# Editing a minibinder against an archaeal GYD family protein

Target, an archaeal GYD family protein: MPVYVILGRYTQEGVAKIKTSPEKREAAQKVFESIGGALKDFYHTLGQHDFVAVCEAPDEEAMMKALLIIARKGEVRTETLTAIPADKGAEILKDLP

Starting minibinder, 67 residues: EEKLISEVDFRLENGERIDVYFIENGGELTVVVDADGDIYYFAAVDEDDLDEVIDEILEVIRRRRKR

Predicted structure:
């Protein structure tokens, strides 16, 4: 199943609700499950982002649906990266000239 | 007064950049989609409208994926 990495920052609203982060993470897990995916890992981060999440989704359309469902709450701003698992990446790299 | 309340930044496998901005103005929510420079505007006033807007955004994404 395709893997995605989400880089997130809390909005002003999201910061105000930071103590509900465990409940928000559980809700996000259910959103990903609803589109046939999964929230695999979640990390609070320091620096230019406030959190990083690793998730799976069946395709990029399903991934976008999950992102939009979460975004409508007005709590986060996200950038999403399509991720290549390390073993698959090593296969691709063997074919470089 | 307009207020950016959420943002989604995503890159499709075909290389196109999709940016979605959720903007509130006077209790009305406007959703702006920037699909690699092509701009779409959607307005939503309640949760039912927003579900429909999300479906419309997904249709935009489907069309862009096929390019």
């Amino acid at each position: 199943m395709p893997v995605y990495v989400i880089l997130g920052r809390y909005t002003q609203e999201g910061v105000a609700k930071i103590k509900t982060s465990p409940e928000k993470r559980e809700a996000a897990q259910k959103v990903f499950e609803s589109i046939g995916g999964a929230l695999k890992d979640f990390y609070h981060t320091l620096g230019q982002h406030d959190f990083v999440a690793v998730c799976e989704a069946p395709d990029e359309e399903a991934m976008m649906k999950a992102l939009l469902i979460i975004a409508r709450k007005g709590e986060v701003r996200t950038e999403t990266l399509t991720a290549i698992p390390a073993d698959k990446g090593a296969e691709i790299l063997k074919d470089l000239p | 007064e307009e207020k950016l309340i959420s943002e989604v930044d995503f890159r499709l496998e075909n290389g196109e950049r999709i940016d979605v901005y959720f903007i509130e103005n006077g209790g009305e929510l406007t959703v702006v989609v920037d699909a690699d420079g092509d701009i779409y505007y959607f307005a939503a006033v309640d949760e039912d409208d927003l579900d429909e807007v999300i479906d419309e955004i997904l249709e935009v994404i489907r069309r862009r994926r096929k390019r």

The binder's first strand paired with the target strand around Thr78 and Thr80. Its sheet and helix covered a target helix with a hydrophobic middle (Met64, Leu67, Leu68, Ala71), flanked by Glu60 and Glu61 at one end and Arg72 at the other.

All structures and binding outcomes here were predicted in silico, not measured. Each variant was made from, and compared with, the best design so far: the baseline.

## Asp9Phe/Phe10Arg/Leu50Arg/Leu58Met

This variant was predicted to bind far more weakly than the baseline. No reliable pose emerged. Binder Phe10 had nestled among target Tyr4, Met63, Met64 and Leu67, a poor place for a charge, while Arg50 would have faced target Arg72. Either could have hurt, but neither was tested alone.

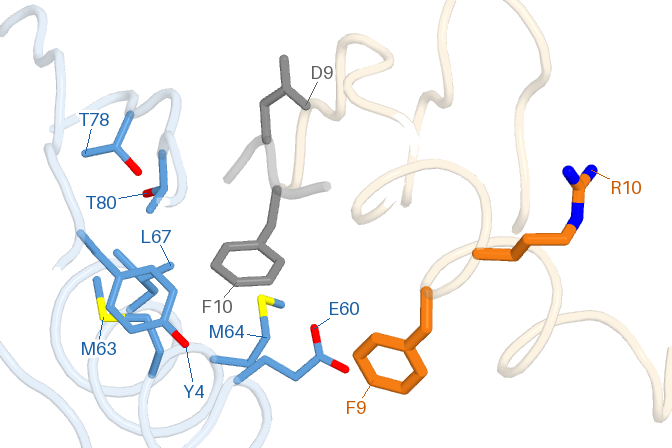
Asp9Phe/Phe10Arg laid onto the earlier pose near target Tyr4, Met64 and Thr80, with old side chains gray, new ones orange and target residues blue. Throughout, dashed lines are the polar contacts of just the one model drawn; the discussion ignores those that don't recur across predictions.

## Glu7Asp

With Glu7Asp, predicted binding improved, and the edit was kept. Both residues lay against target Arg77 and made a backbone hydrogen bond with Thr78, but Asp added a salt bridge to Arg77. The shorter side chain probably placed its charge better, even though binder Leu4 lost its packing on that arginine.

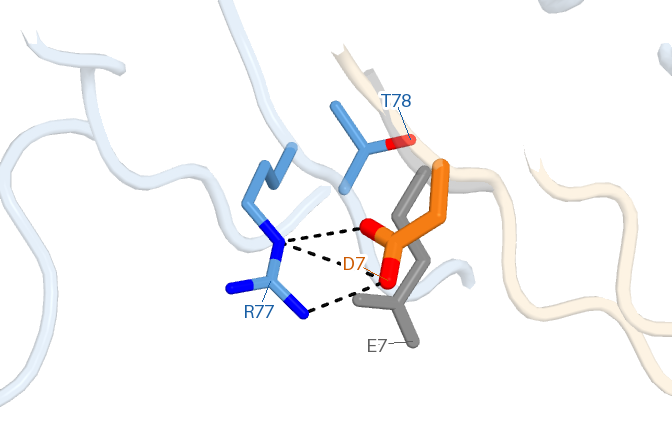
Glu7Asp with target Arg77 and Thr78.

## Asp9Gln/Glu13Phe/Leu50Glu/Ile54Val

These edits were detrimental to modelled binding. Gln9 preserved the strand pairing and removed a like charge beside target Glu79, but Phe13 no longer packed against target Glu60. Target Arg72 lost its packing with binder positions 50 and 54 and its bonds to binder Glu47, which may have outweighed any electrostatic relief.

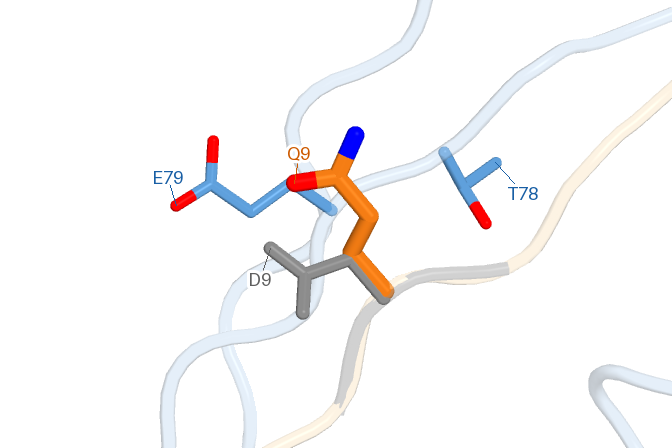
Asp9Gln with target Thr78 and Glu79.

## Leu12Tyr/Phe22Glu/Ile61Leu

This binder was expected to bind much more weakly than the baseline. The model could not place it with confidence. Binder Leu12 had touched target Glu60, Ile61 had touched Met64, and Phe22 had covered Leu68, Ala71 and Arg72. Putting a carboxylate against that largely nonpolar patch was my main suspect.

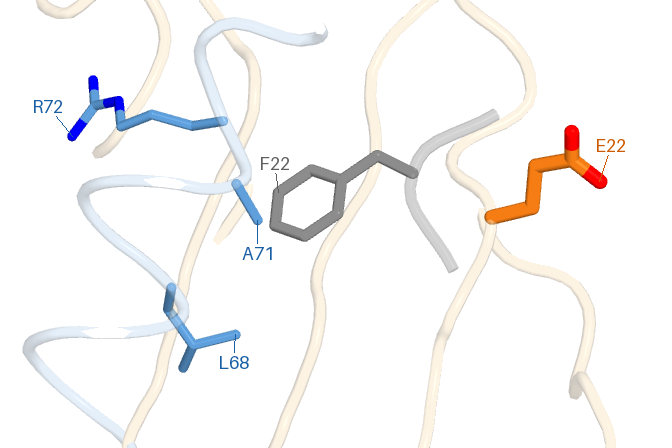
Phe22Glu laid onto the earlier pose beside target Leu68, Ala71 and Arg72.

## Leu12Phe

For Leu12Phe, computed binding suffered. Both side chains, on the binder's first strand, rested against target Glu60, so the contacts did not explain the drop.

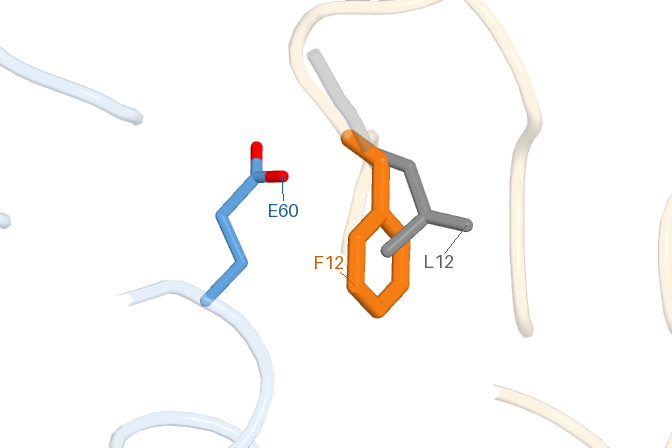
Leu12Phe with target Glu60.

## Asp7Glu/Phe10Leu/Thr30Val/Leu50Val

This set was about neutral in the prediction, and the baseline stayed. Binder Glu7 lost the salt bridge to target Arg77, and Leu10 kept most of the phenylalanine's contacts but missed Leu67. Val50 still met target Arg72, and position 30 lay outside the interface. New contacts from binder Val20 to target Met64, and from Asp9 to Thr80, may have compensated.

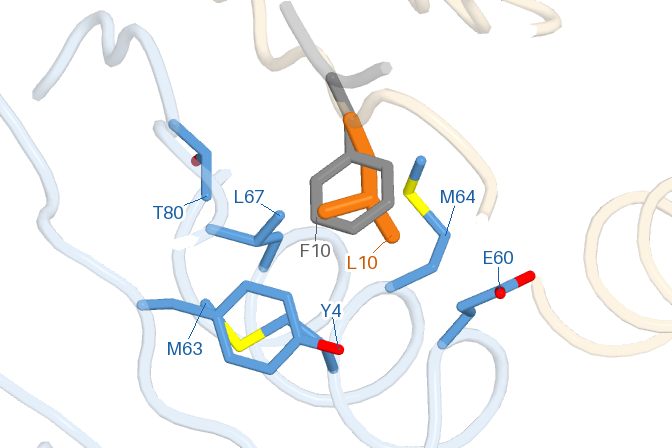
Phe10Leu among target Tyr4, Met63, Met64, Leu67 and Thr80.

## Arg11Asn

This variant was modelled to bind about as strongly as the baseline and was not kept. Arginine and asparagine both merely grazed the target near Glu60 and Thr82, so there was probably little to lose.

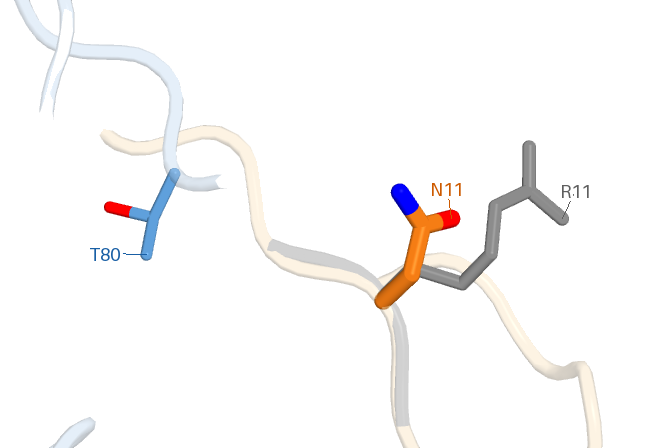
Arg11Asn near target Thr80.

## Val8Ile/Arg62Lys/Arg65Ala

Here predicted binding improved, giving a new baseline. Binder Val8 had touched target Met64 and Leu67, whereas the larger Ile8 reached Leu67, Leu68 and Ala71. On the binder's helix, Lys62 retained the salt bridge to target Glu61, while Ala65 gave up bridges to Glu60 and Glu61. Fuller hydrophobic packing was a plausible cause, though Ile8 was not tested alone.

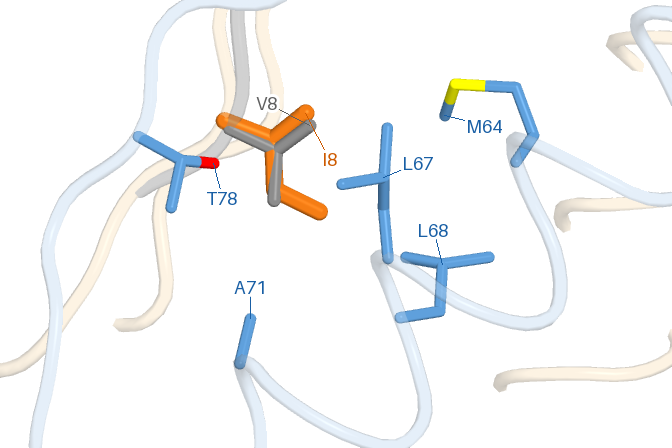
Val8Ile with target Met64, Leu67, Leu68 and Ala71.

## Glu2Met/Asp9His/Phe22Leu/Ile61Val

These edits were computed to be beneficial, and all were carried forward. Binder His9 kept the backbone bonds to target Thr78 and Thr80 without putting a negative charge beside Glu79. Leu22 held target Ala71 and Arg72 but let go of Leu68, while Val61 stayed on Met64, now joined by binder Ile18. Met2 made no lasting contact. Reduced repulsion may have helped, although Gln9 had offered the same relief in a variant predicted to be weaker.

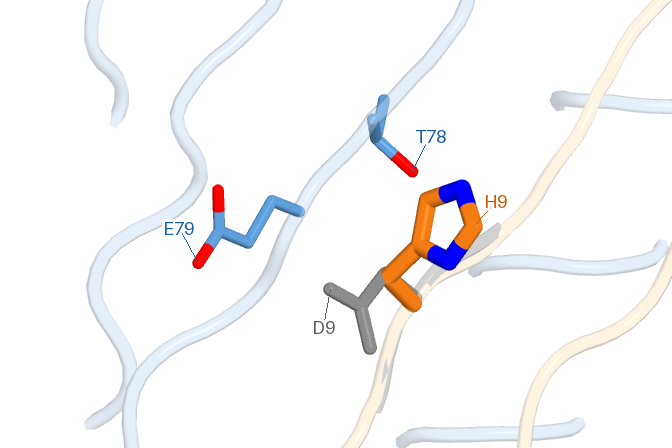
Asp9His with target Thr78 and Glu79.

## Asp7Glu/Phe10Leu/Asp55Glu

This binder was predicted to bind more weakly than the baseline. Binder Glu7 kept the Arg77 salt bridge this time, and Glu55 only brushed target Lys65. Leu10, however, held just target Met64 and Thr80, losing Tyr4, Glu60, Met63 and Leu67. Leucine seemed a less dependable filler here, having kept more of the pocket in the earlier, neutral variant.

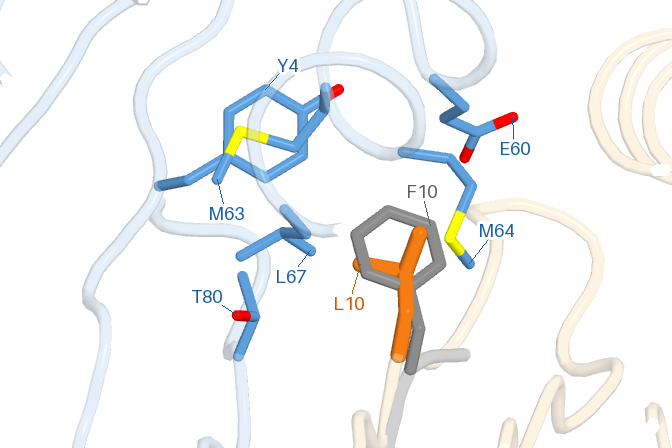
Phe10Leu among target Tyr4, Glu60, Met63, Met64, Leu67 and Thr80.

## Glu1Gly/Asp7Glu/Glu13Ala/Ile39Thr

With this combination, expected binding suffered. Binder positions 1 and 39 were off the interface, and Glu7 still bridged to target Arg77. Ala13 retained the backbone bond to target Glu60 and shed the like charge, but lost its packing there. Binder Ile5 also slipped off target Gly74. These small losses may have added up.

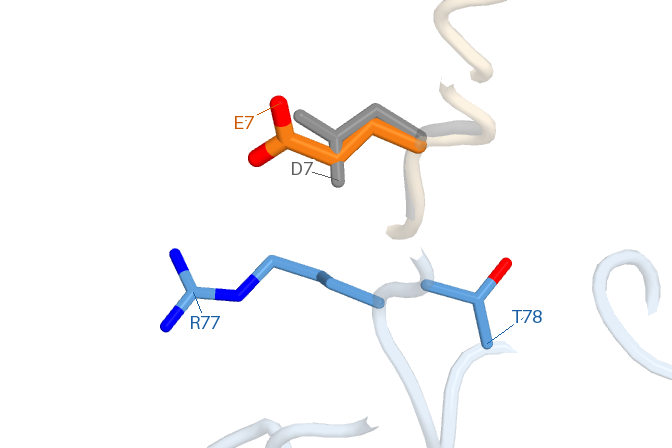
Asp7Glu with target Arg77 and Thr78.

## Asp7Glu/Arg11His/Leu50Val/Leu58Ala

The modelled effect was roughly neutral, so the baseline stood. Unlike the arginine, binder His11 hydrogen-bonded to target Glu79, packed against Leu81 and extended the backbone pairing to Thr82. Val50 stayed on target Arg72, but Glu7 lost the bridge to Arg77 and Ala58 no longer reached Met64. Gains and losses perhaps cancelled.

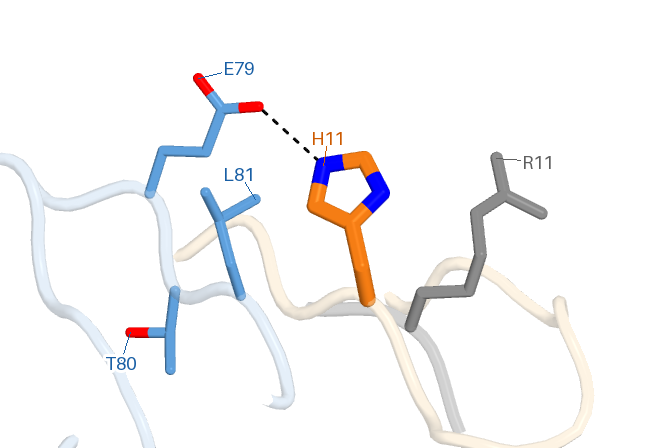
Arg11His with target Glu79, Thr80 and Leu81.

## Glu13Asp/Leu50Glu/Asp51Ser

This variant was expected to bind about as well as the baseline and was set aside. Binder Asp13 reproduced the glutamate's contacts with target Glu60. Target Arg72 lost its salt bridges to binder positions 47 and 51 but gained one from Glu50, suggesting that its acidic partner could be moved.

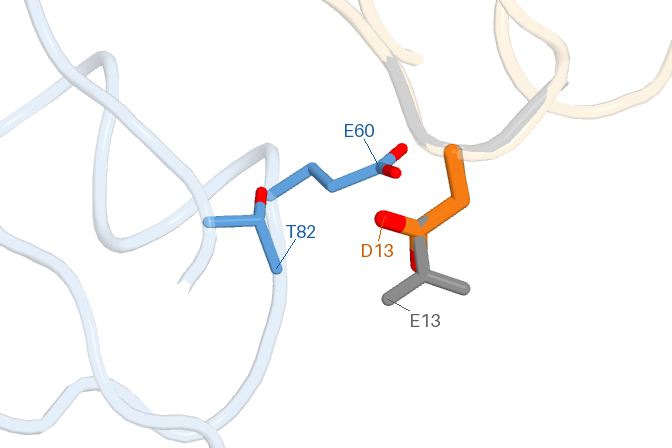
Glu13Asp near target Glu60 and Thr82.

## Ser6Asn/Ile8Lys/Phe10Tyr/Ile54Lys

Predicted binding suffered severely with these edits. No trustworthy complex was obtained. Binder Ile8 and Ile54 had both packed on target Leu68, so the lysines would have brought charge into the hydrophobic core of the interface. Asn6 also replaced a serine bonded to the backbone of target Val76, and Tyr10 added a hydroxyl to the pocket. Their effects could not be separated.

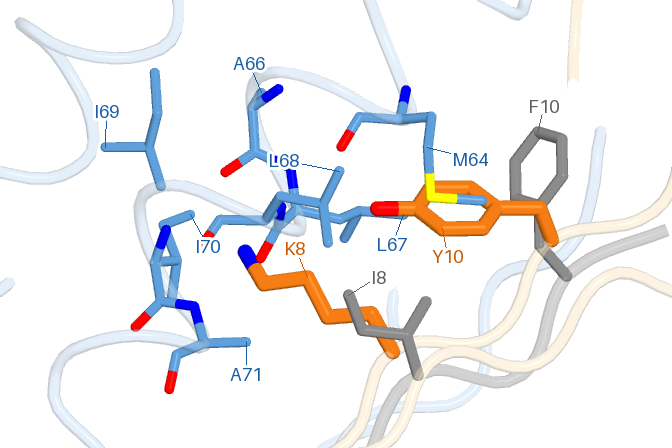
Phe10Tyr/Ile8Lys laid onto the earlier pose beside target Met64, Leu67, Leu68 and Ala71.

## Leu50Val

Leu50Val was about neutral for computed binding and was not adopted. Valine on the binder's helix still packed against target Arg72, apparently well enough, although neighbouring Ile54 lost touch with it.

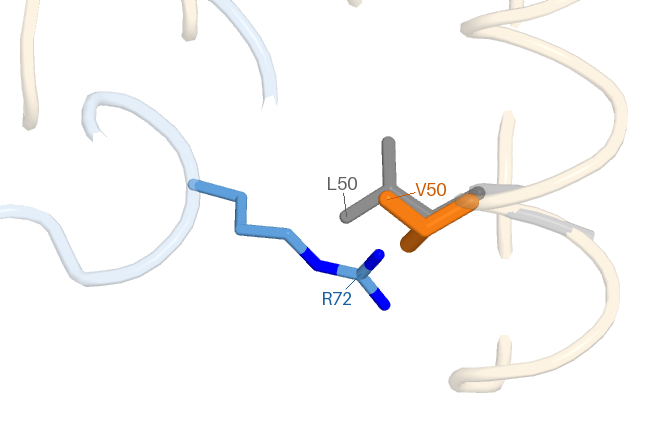
Leu50Val with target Arg72.

## Leu4Met/Ile5Phe/Glu13Tyr/Val61Ile

This binder was modelled to bind more weakly than the baseline. Binder Phe5 spread from target Gly74 onto Arg72 and Lys73, and Tyr13 gained a hydrogen bond to target Tyr4 and packing on Thr82. Met4 and Ile61 behaved like their predecessors. The added contacts did not account for the decline.

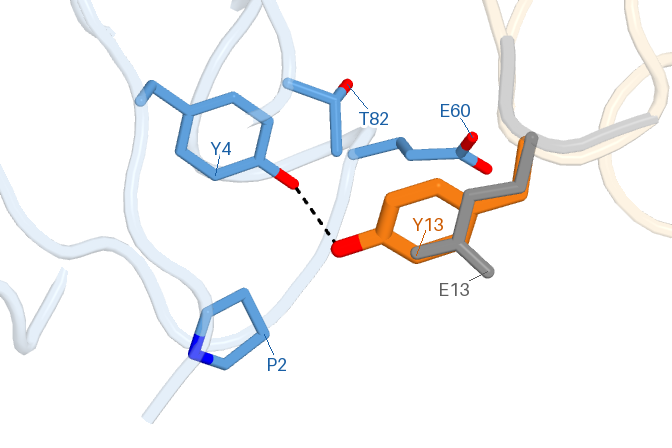
Glu13Tyr with target Tyr4, Glu60 and Thr82.

## The best design

The best design carried Glu2Met/Glu7Asp/Val8Ile/Asp9His/Phe22Leu/Ile61Val/Arg62Lys/Arg65Ala. It had a confidently modelled interface and was predicted to bind far better than the starting binder.

Final sequence: EMKLISDIHFRLENGERIDVYLIENGGELTVVVDADGDIYYFAAVDEDDLDEVIDEILEVVKRRAKR

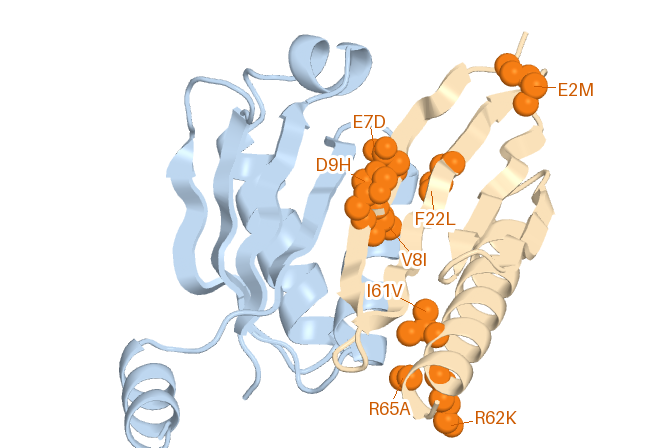
The final complex, with the target pale blue, the binder pale orange and side chains that differ from the start as orange spheres.

## What this target wants

The predictions favored a binder strand paired with target Thr78 and Thr80, with Asp7 facing Arg77, the only gain traced to a single edit. Along that strand, the best design used Ile8 against target Leu67, Leu68 and Ala71, Phe10 in the pocket by Tyr4 and Met63, and His9 in place of an acid beside Glu79.

They also favored nonpolar side chains at binder positions 18, 22, 54, 57, 58 and 61, covering the target helix from Met64 to Arg72, with an acidic partner for Arg72 nearby. Position 50 accepted valine, and position 11 asparagine.

The main thing to avoid appeared to be charge at binder positions 8, 10, 22 and 54, although that evidence came from combined edits. Phenylalanine at position 12 lowered predicted binding, as did every variant with a non-acidic residue at 13, despite the nearby target Glu60.